The target was a bacterial iron-only hydrogenase system regulator, possibly a single domain of it, and the binder was a 77-residue minibinder. The site lay mainly along the target's β-strands, where hydrophobic side chains sit among polar ones, and extended to the neighboring loops and helices.

Target sequence: MNCYQIMAVRIADRGKSAVEVQRILTEYGCSIMTRLGLHDQSTPGTCSPSGLLVLQLCCDAEISKELEKKLSALEGVKAKLADLSD

Starting binder sequence: GKYYFPGSDFDDPYNYVIDFTEEKGRILGKALAIVLGIKADKIEIKIEEKNNILYVTITLYDGDDIYIFNLPFRKKN

Nothing here was measured in an experiment; all structures and effects on binding were computed. Each round was built on the current lead, meaning the best design up to that point, and judged against it. The starting design served as the first lead, although it could not be placed reliably on the target.

Round 1 tried F69L, exchanging an aromatic side chain for a smaller aliphatic one in the binder's fifth strand. With the binding mode unresolved, Phe69 had no assignable partner. Predicted affinity was essentially unchanged. The variant's placement was just as uncertain, and the starting design remained the lead.

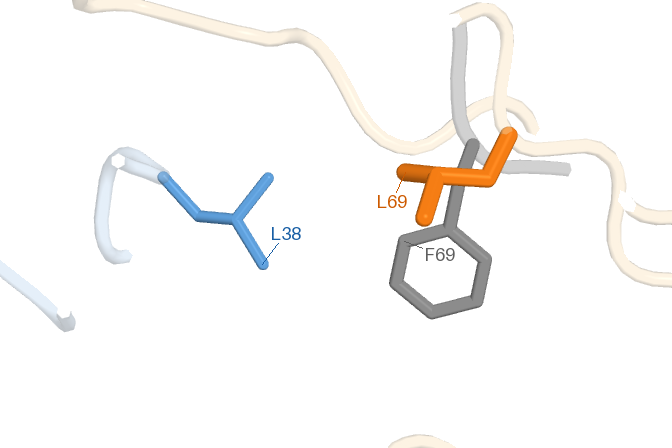
F69L is shown near target Leu38, with the old side chain gray, the new one orange and target residues blue, as in all close-ups. In every panel, a dashed line is a polar contact in that particular model; only those that persist from model to model count as bonds in the text.

Round 2 tested L28R in the binder's first helix, where the contacts of Leu28 were likewise unknown. The change was predicted to weaken binding and was dropped. Arginine put a long, charged side chain in place of a hydrophobic one, but there was no dependable model of the complex to show what it met.

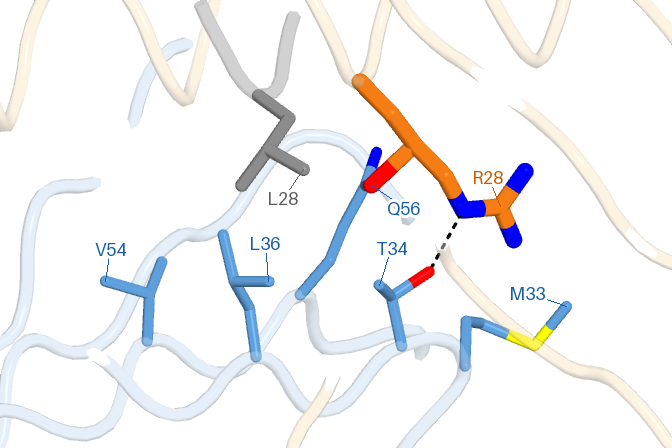
L28R is shown with target Met33, Thr34, Leu36, Val54 and Gln56.

Round 3 gave the same binder leucine a negative charge with L28E. This was also a predicted loss, and Leu28 stayed. The complex remained unresolved, but poorer results with both charges suggested that the position preferred a nonpolar residue.

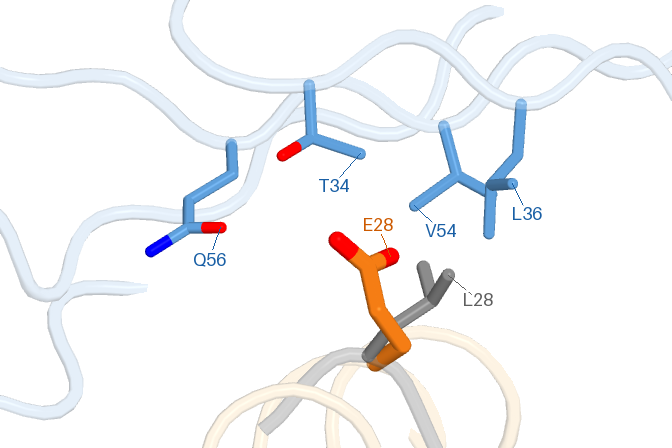
L28E is shown with target Thr34, Leu36, Val54 and Gln56.

Round 4 made V35I, adding one carbon to a residue farther along the helix that also had no known partner. The variant was a better predicted binder and became the current lead. It now had a defined position on the target, with binder Ile35 lightly touching target Ala8, Leu52 and Val54. The extra reach toward this hydrophobic patch may have helped the helix settle.

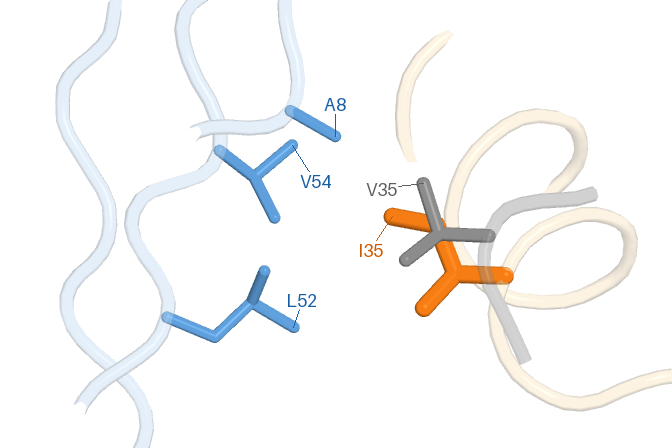
V35I is shown with target Ala8, Leu52 and Val54.

Round 5 combined K30M+F73L. In the binder's helix, Lys30 had grazed target Leu84, while Phe73 in the fifth strand had rested against target Thr34 and Leu36. The result was a large predicted loss, and both changes were discarded. The binder could no longer be placed reliably. Removing the aromatic ring from the interface was a plausible cause, though its effect could not be separated from that of K30M.

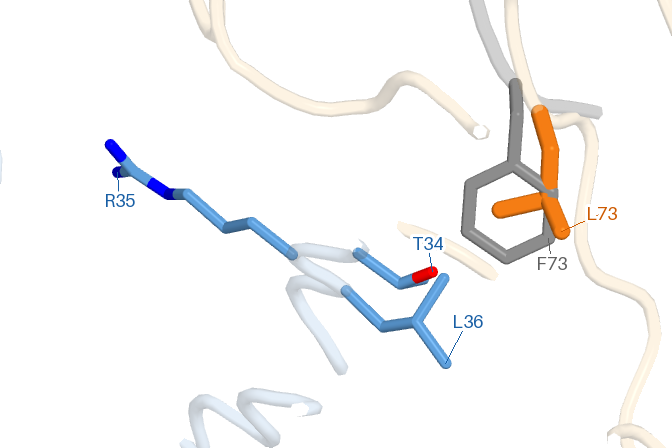
F73L is shown with target Thr34, Arg35 and Leu36.

Round 6 paired I18K+K24R. Binder Ile18, in the second strand, had lain against target Met33 and shared a backbone hydrogen bond with it. Binder Lys24, in the helix, had made a hydrogen bond through its backbone to target Gln56. Predicted affinity was much higher, and both changes entered the lead. The earlier interactions survived, while Lys18 added a hydrogen bond to the backbone of target Gly29 and Arg24 came to lie against Met33. Both side chains have a long hydrocarbon stem and a polar tip, which probably suited a methionine with polar groups nearby. Neither was tested alone.

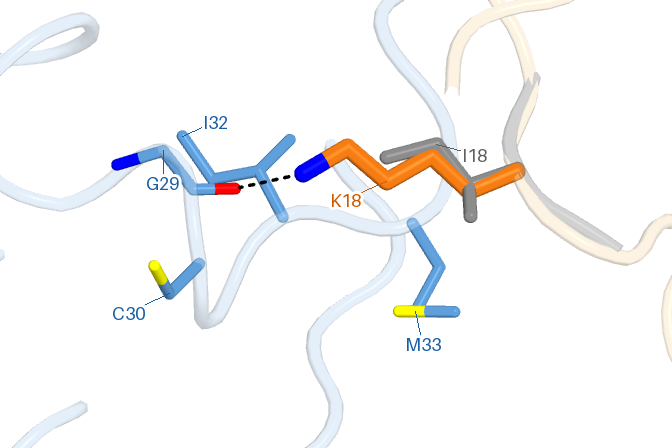
I18K is shown with target Gly29, Cys30, Ile32 and Met33.

Round 7 introduced A31G, removing a methyl group in the binder's helix that had pressed on target Ile6. This was predicted to strengthen binding and was carried forward. Gly31 only brushed target Ile6 and Leu84. Meanwhile binder Leu32 gained contact with target Val54, and binder Leu28 lost contact with target Leu36. Glycine usually costs some helix stability, but here it may have let the helix sit more snugly against the sheet.

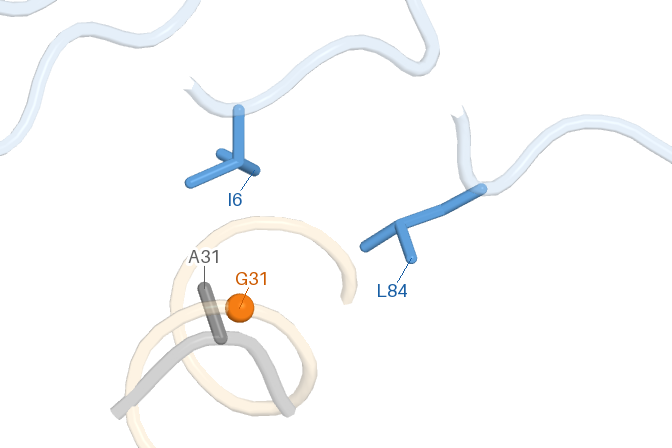
A31G is shown with target Ile6 and Leu84.

Round 8 tried G31V, placing a branched side chain where the binder's glycine had lightly met target Ile6 and Leu84. It was a much poorer predicted binder, so Gly31 stayed. Val31 leaned on Ile6, and binder Glu23, Leu28 and Ile35 gained packing against target Tyr4, Leu36 and Leu52, respectively. However, binder Leu32 left target Val54, binder Asn15 lost its packing against target Arg35, and the backbone hydrogen bond between binder Ser8 and target Gly37 disappeared. Bulk at this position seemed to shift the whole binder into a less favorable fit.

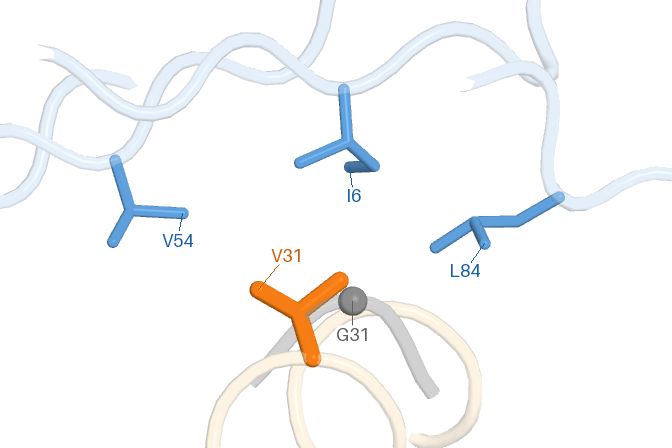
G31V is shown with target Ile6, Val54 and Leu84.

Round 9 tested G7Q in the binder's first strand, where Gly7 had skimmed target Leu36, Gly37 and Leu38. Predicted affinity was lower, and the change was not kept. Gln7 retained only a faint contact with Leu38. Binder Tyr14 reached target Gln22, while binder Asn15 stopped packing against target Arg35. The neighboring loop may have shifted, but these contacts did not clearly explain the loss.

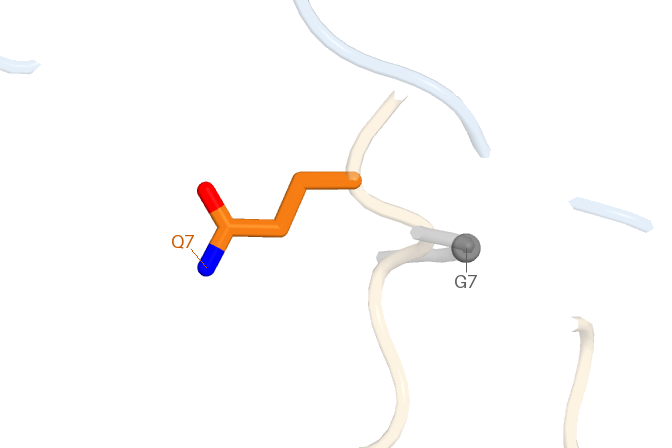
G7Q is shown with the old binder laid onto the new pose and no target residue close enough to draw.

Round 10 made L36Y in the helix, where binder Leu36 had no consistent contact with the target. Predicted binding stayed about the same, and the lead was retained. The longer Tyr36 reached target Leu38 and Leu52, a reasonable setting for an aromatic ring, yet this added packing brought no clear benefit by itself.

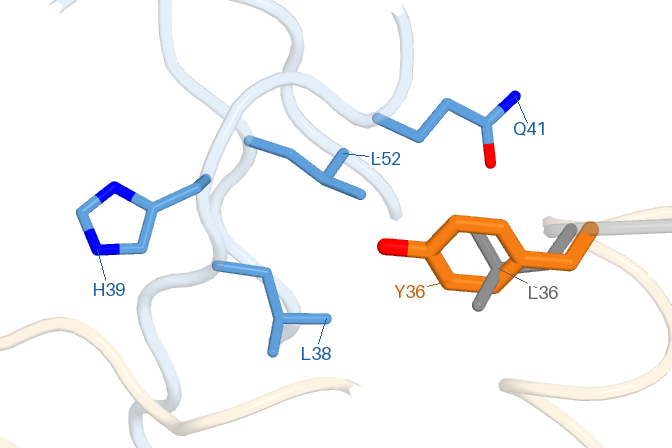
L36Y is shown with target Leu38, His39, Gln41 and Leu52.

Round 11 combined E23A+L28R in the binder's helix. Glu23 had formed a hydrogen bond to target Tyr4, and Leu28 had been in light contact with target Ile6, Thr34, Val54 and Gln56. The pair was predicted to diminish binding sharply and was rejected. No reliable binding mode remained. Alanine could not make the glutamate's hydrogen bond, and arginine brought charge to a largely nonpolar spot. The latter agreed with round 2, though either change could have contributed.

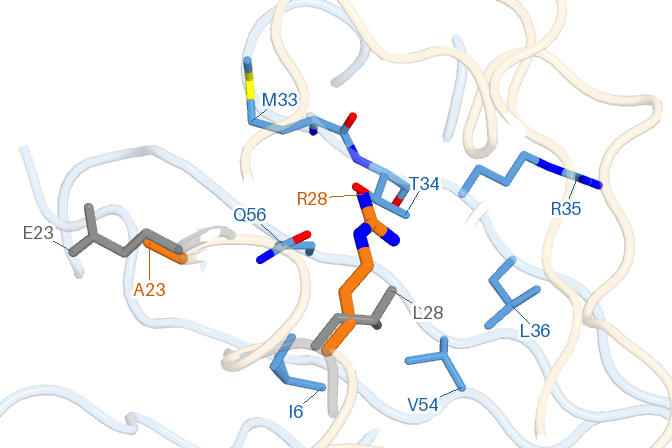
L28R and E23A are shown with target Ile6, Met33, Thr34, Arg35, Leu36, Val54 and Gln56, with the variant laid onto the earlier design's pose.

Round 12 tested N15D in a binder loop. Asn15 had sat against target Arg35 and Leu36, forming hydrogen bonds with Arg35 and the backbone of target Gly37. There was no clear predicted gain or loss, so the lead stood. Asp15 kept the packing and the bond to Gly37 and formed a salt bridge with Arg35, which binder Pro13 now also touched. Trading a hydrogen bond for a salt bridge may have gained little because charged groups are costly to take out of water.

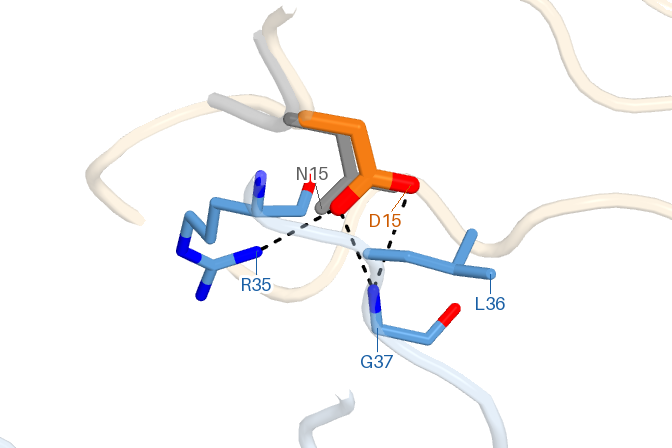
N15D is shown with target Arg35, Leu36 and Gly37.

Round 13 brought together G7D+S8I+K18E. Binder Gly7 had brushed target Leu36, Gly37 and Leu38, and binder Ser8 had touched target His39 and shared a backbone hydrogen bond with Gly37. Binder Lys18 had engaged target Met33 and the backbone of target Gly29. Predicted affinity was far lower, and all three changes were dropped. The binder's placement became uncertain. Glutamate could not replace lysine as a donor to a backbone carbonyl, and the other changes may have disturbed the stretch beside Gly37, but no single cause was isolated.

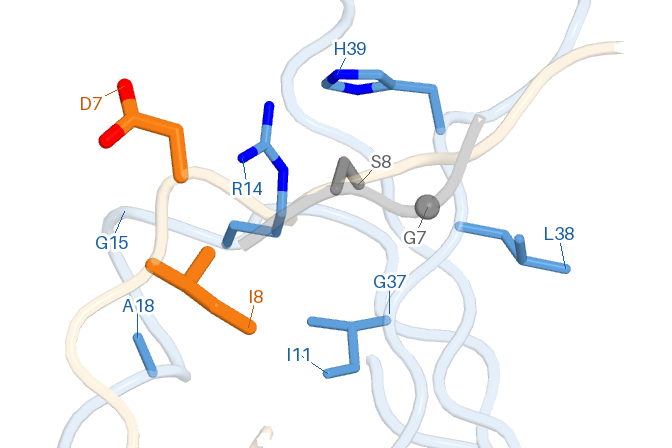
S8I and G7D are shown with target Ile11, Arg14, Gly15, Ala18, Gly37, Leu38 and His39, with the variant laid onto the earlier design's pose.

Round 14 tried F73Y, adding a hydroxyl to the binder ring that rested on target Thr34 and Leu36. This produced a large predicted loss, and Phe73 was kept. The complex again lacked a dependable arrangement. The hydroxyl may have been crowded or left without a polar partner. Together with the leucine variant in round 5, this suggested a close fit for phenylalanine's shape and nonpolar surface.

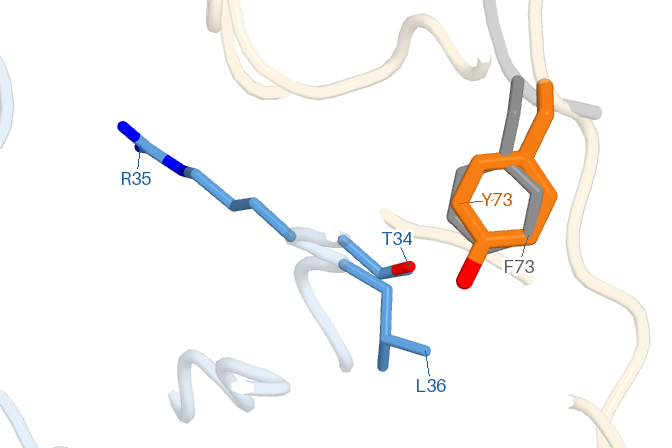
F73Y is shown with target Thr34, Arg35 and Leu36.

Round 15 combined D12A+G31A+L36R. In the binder, loop residue Asp12 had grazed target Gln22, Gly31 had lightly met target Ile6 and Leu84, and Leu36 had no regular partner. The combination was predicted to weaken binding and was set aside. Ala12 made no lasting contact, Arg36 only skimmed target Leu38, and Ala31 pressed on Ile6 again. Binder Phe10 gained contact with target Leu38, and binder Ile35 moved from target Ala8 toward Leu52. As in round 8, binder Leu32 left target Val54 and binder Ser8 lost its bond to target Gly37. That recurrence pointed to the side chain at position 31, without excluding the other changes.

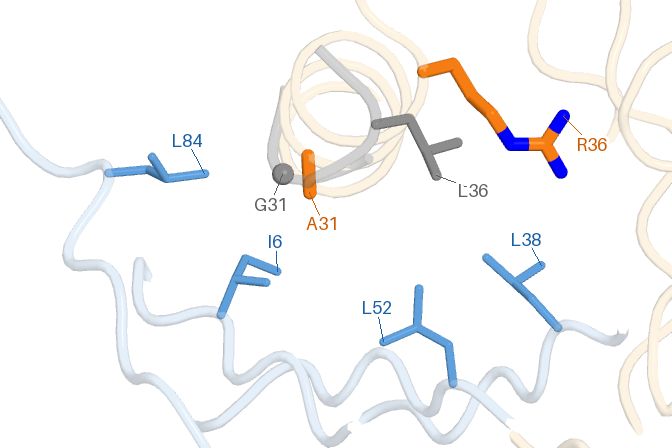
G31A and L36R are shown with target Ile6, Leu38, Leu52 and Leu84.

Round 16 tested P6I+N15D+L36Y. Binder Pro6, in the first strand, had just touched target Leu38. Binder Asn15 had engaged target Arg35, Leu36 and Gly37, and binder Leu36 still lacked a steady partner. The set was predicted to boost binding and became the current lead. Ile6 of the binder remained in slight contact with Leu38, and Tyr36 lay against target Leu38 and Leu52. Asp15 kept its contact with target Leu36 and its hydrogen bond to the Gly37 backbone, but no longer engaged Arg35. Binder Ser8 lost its backbone bond to Gly37.

N15D and L36Y had each been neutral alone, so the gain may have come from P6I or from the changes acting together. Isoleucine generally suits a strand better than proline does, but P6I was not tested separately and the contacts gave no clear answer.

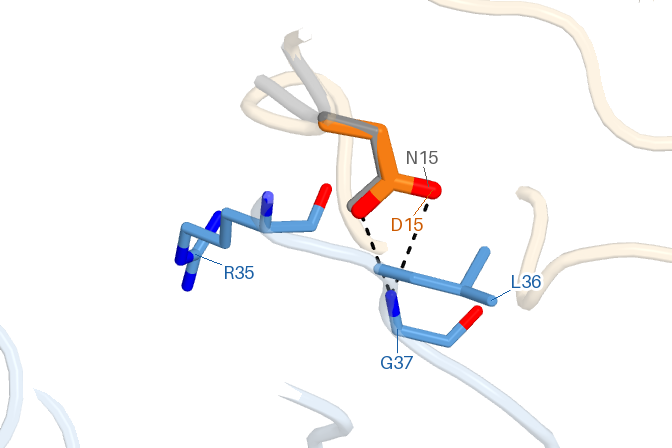
N15D is shown with target Arg35, Leu36 and Gly37.

Round 17 made R24D. Binder Arg24 had lain along target Met33 and Gln56, with a hydrogen bond from its backbone to Gln56. The variant was a far poorer predicted binder and was discarded. Asp24 held no consistent contact, and binder Glu23 also lost its hydrogen bond to target Tyr4. Lysine and arginine had both kept the bond to Gln56, so the shorter side chain, the reversed charge or both probably loosened this end of the helix.

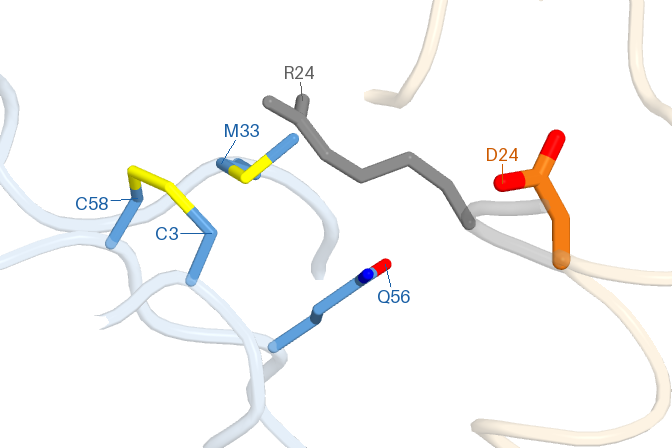
R24D is shown with target Cys3, Met33, Gln56 and Cys58.

Round 18 tried G7K, where binder Gly7 now only grazed target Leu38. Predicted affinity was about level, and the lead was unchanged. Lys7 made the same marginal contact, and binder Asp15 formed a salt bridge with target Arg35, again without evident benefit. Since lysine was tolerated here, size alone was unlikely to explain the loss with glutamine, although that had been tested on an earlier lead.

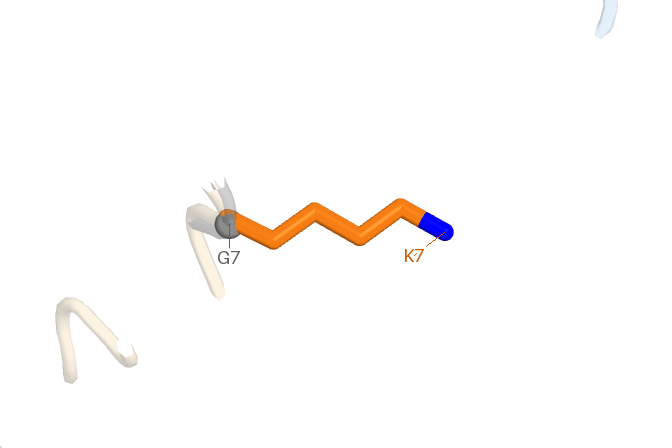
G7K is shown with no target residue close enough to draw.

The best design overall came from round 16 and carried P6I+N15D+I18K+K24R+A31G+V35I+L36Y. Its predicted affinity was far higher than that of the starting design, and its interface was modelled with confidence.

Final binder sequence: GKYYFIGSDFDDPYDYVKDFTEERGRILGKGLAIIYGIKADKIEIKIEEKNNILYVTITLYDGDDIYIFNLPFRKKN

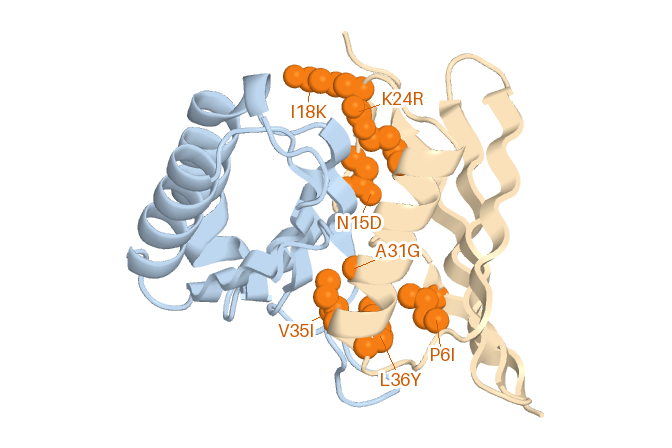
The whole final complex is shown with the target pale blue, the binder pale orange and the side chains that differ from the start as orange spheres.

The predictions favored a binder that paired with the target's strand edge while covering the adjoining hydrophobic face. Binder Asp9, Tyr16 and Lys18 made backbone hydrogen bonds with target Gly37, Arg35 and Met33, respectively. Tyr16 also rested on target Ile32 and Arg35, and binder Val17 on target Thr34. Acidic loop residues complemented the target's arginines, with binder Asp9 bridging to Arg14 and binder Asp12 to Arg35. Binder position 15 accepted asparagine or aspartate, either of which could bond to the Gly37 backbone.

On the hydrophobic face, the models favored nonpolar side chains of closely matched size. Binder Ile27 covered target Tyr4 and Ile6, binder Leu32 and Ile35 met target Val54, and Ile35 also reached target Ala8. Binder Tyr36 lay on target Leu38 and Leu52, though it was neutral alone. Binder Leu71 and Phe73 covered target Leu36, with Phe73 also on Thr34, and binder position 31 did best as glycine opposite target Ile6. Around target Met33, the preferred combination was long, basic side chains at binder positions 18 and 24, beside a hydrogen bond from binder Glu23 to target Tyr4.

The predictions argued against charge at binder position 28, bulk at 31, a short acidic residue at 24 and even a conservative replacement of Phe73. They also gave little reason to add a salt bridge or a packing contact for its own sake, especially where it displaced contacts elsewhere in the interface.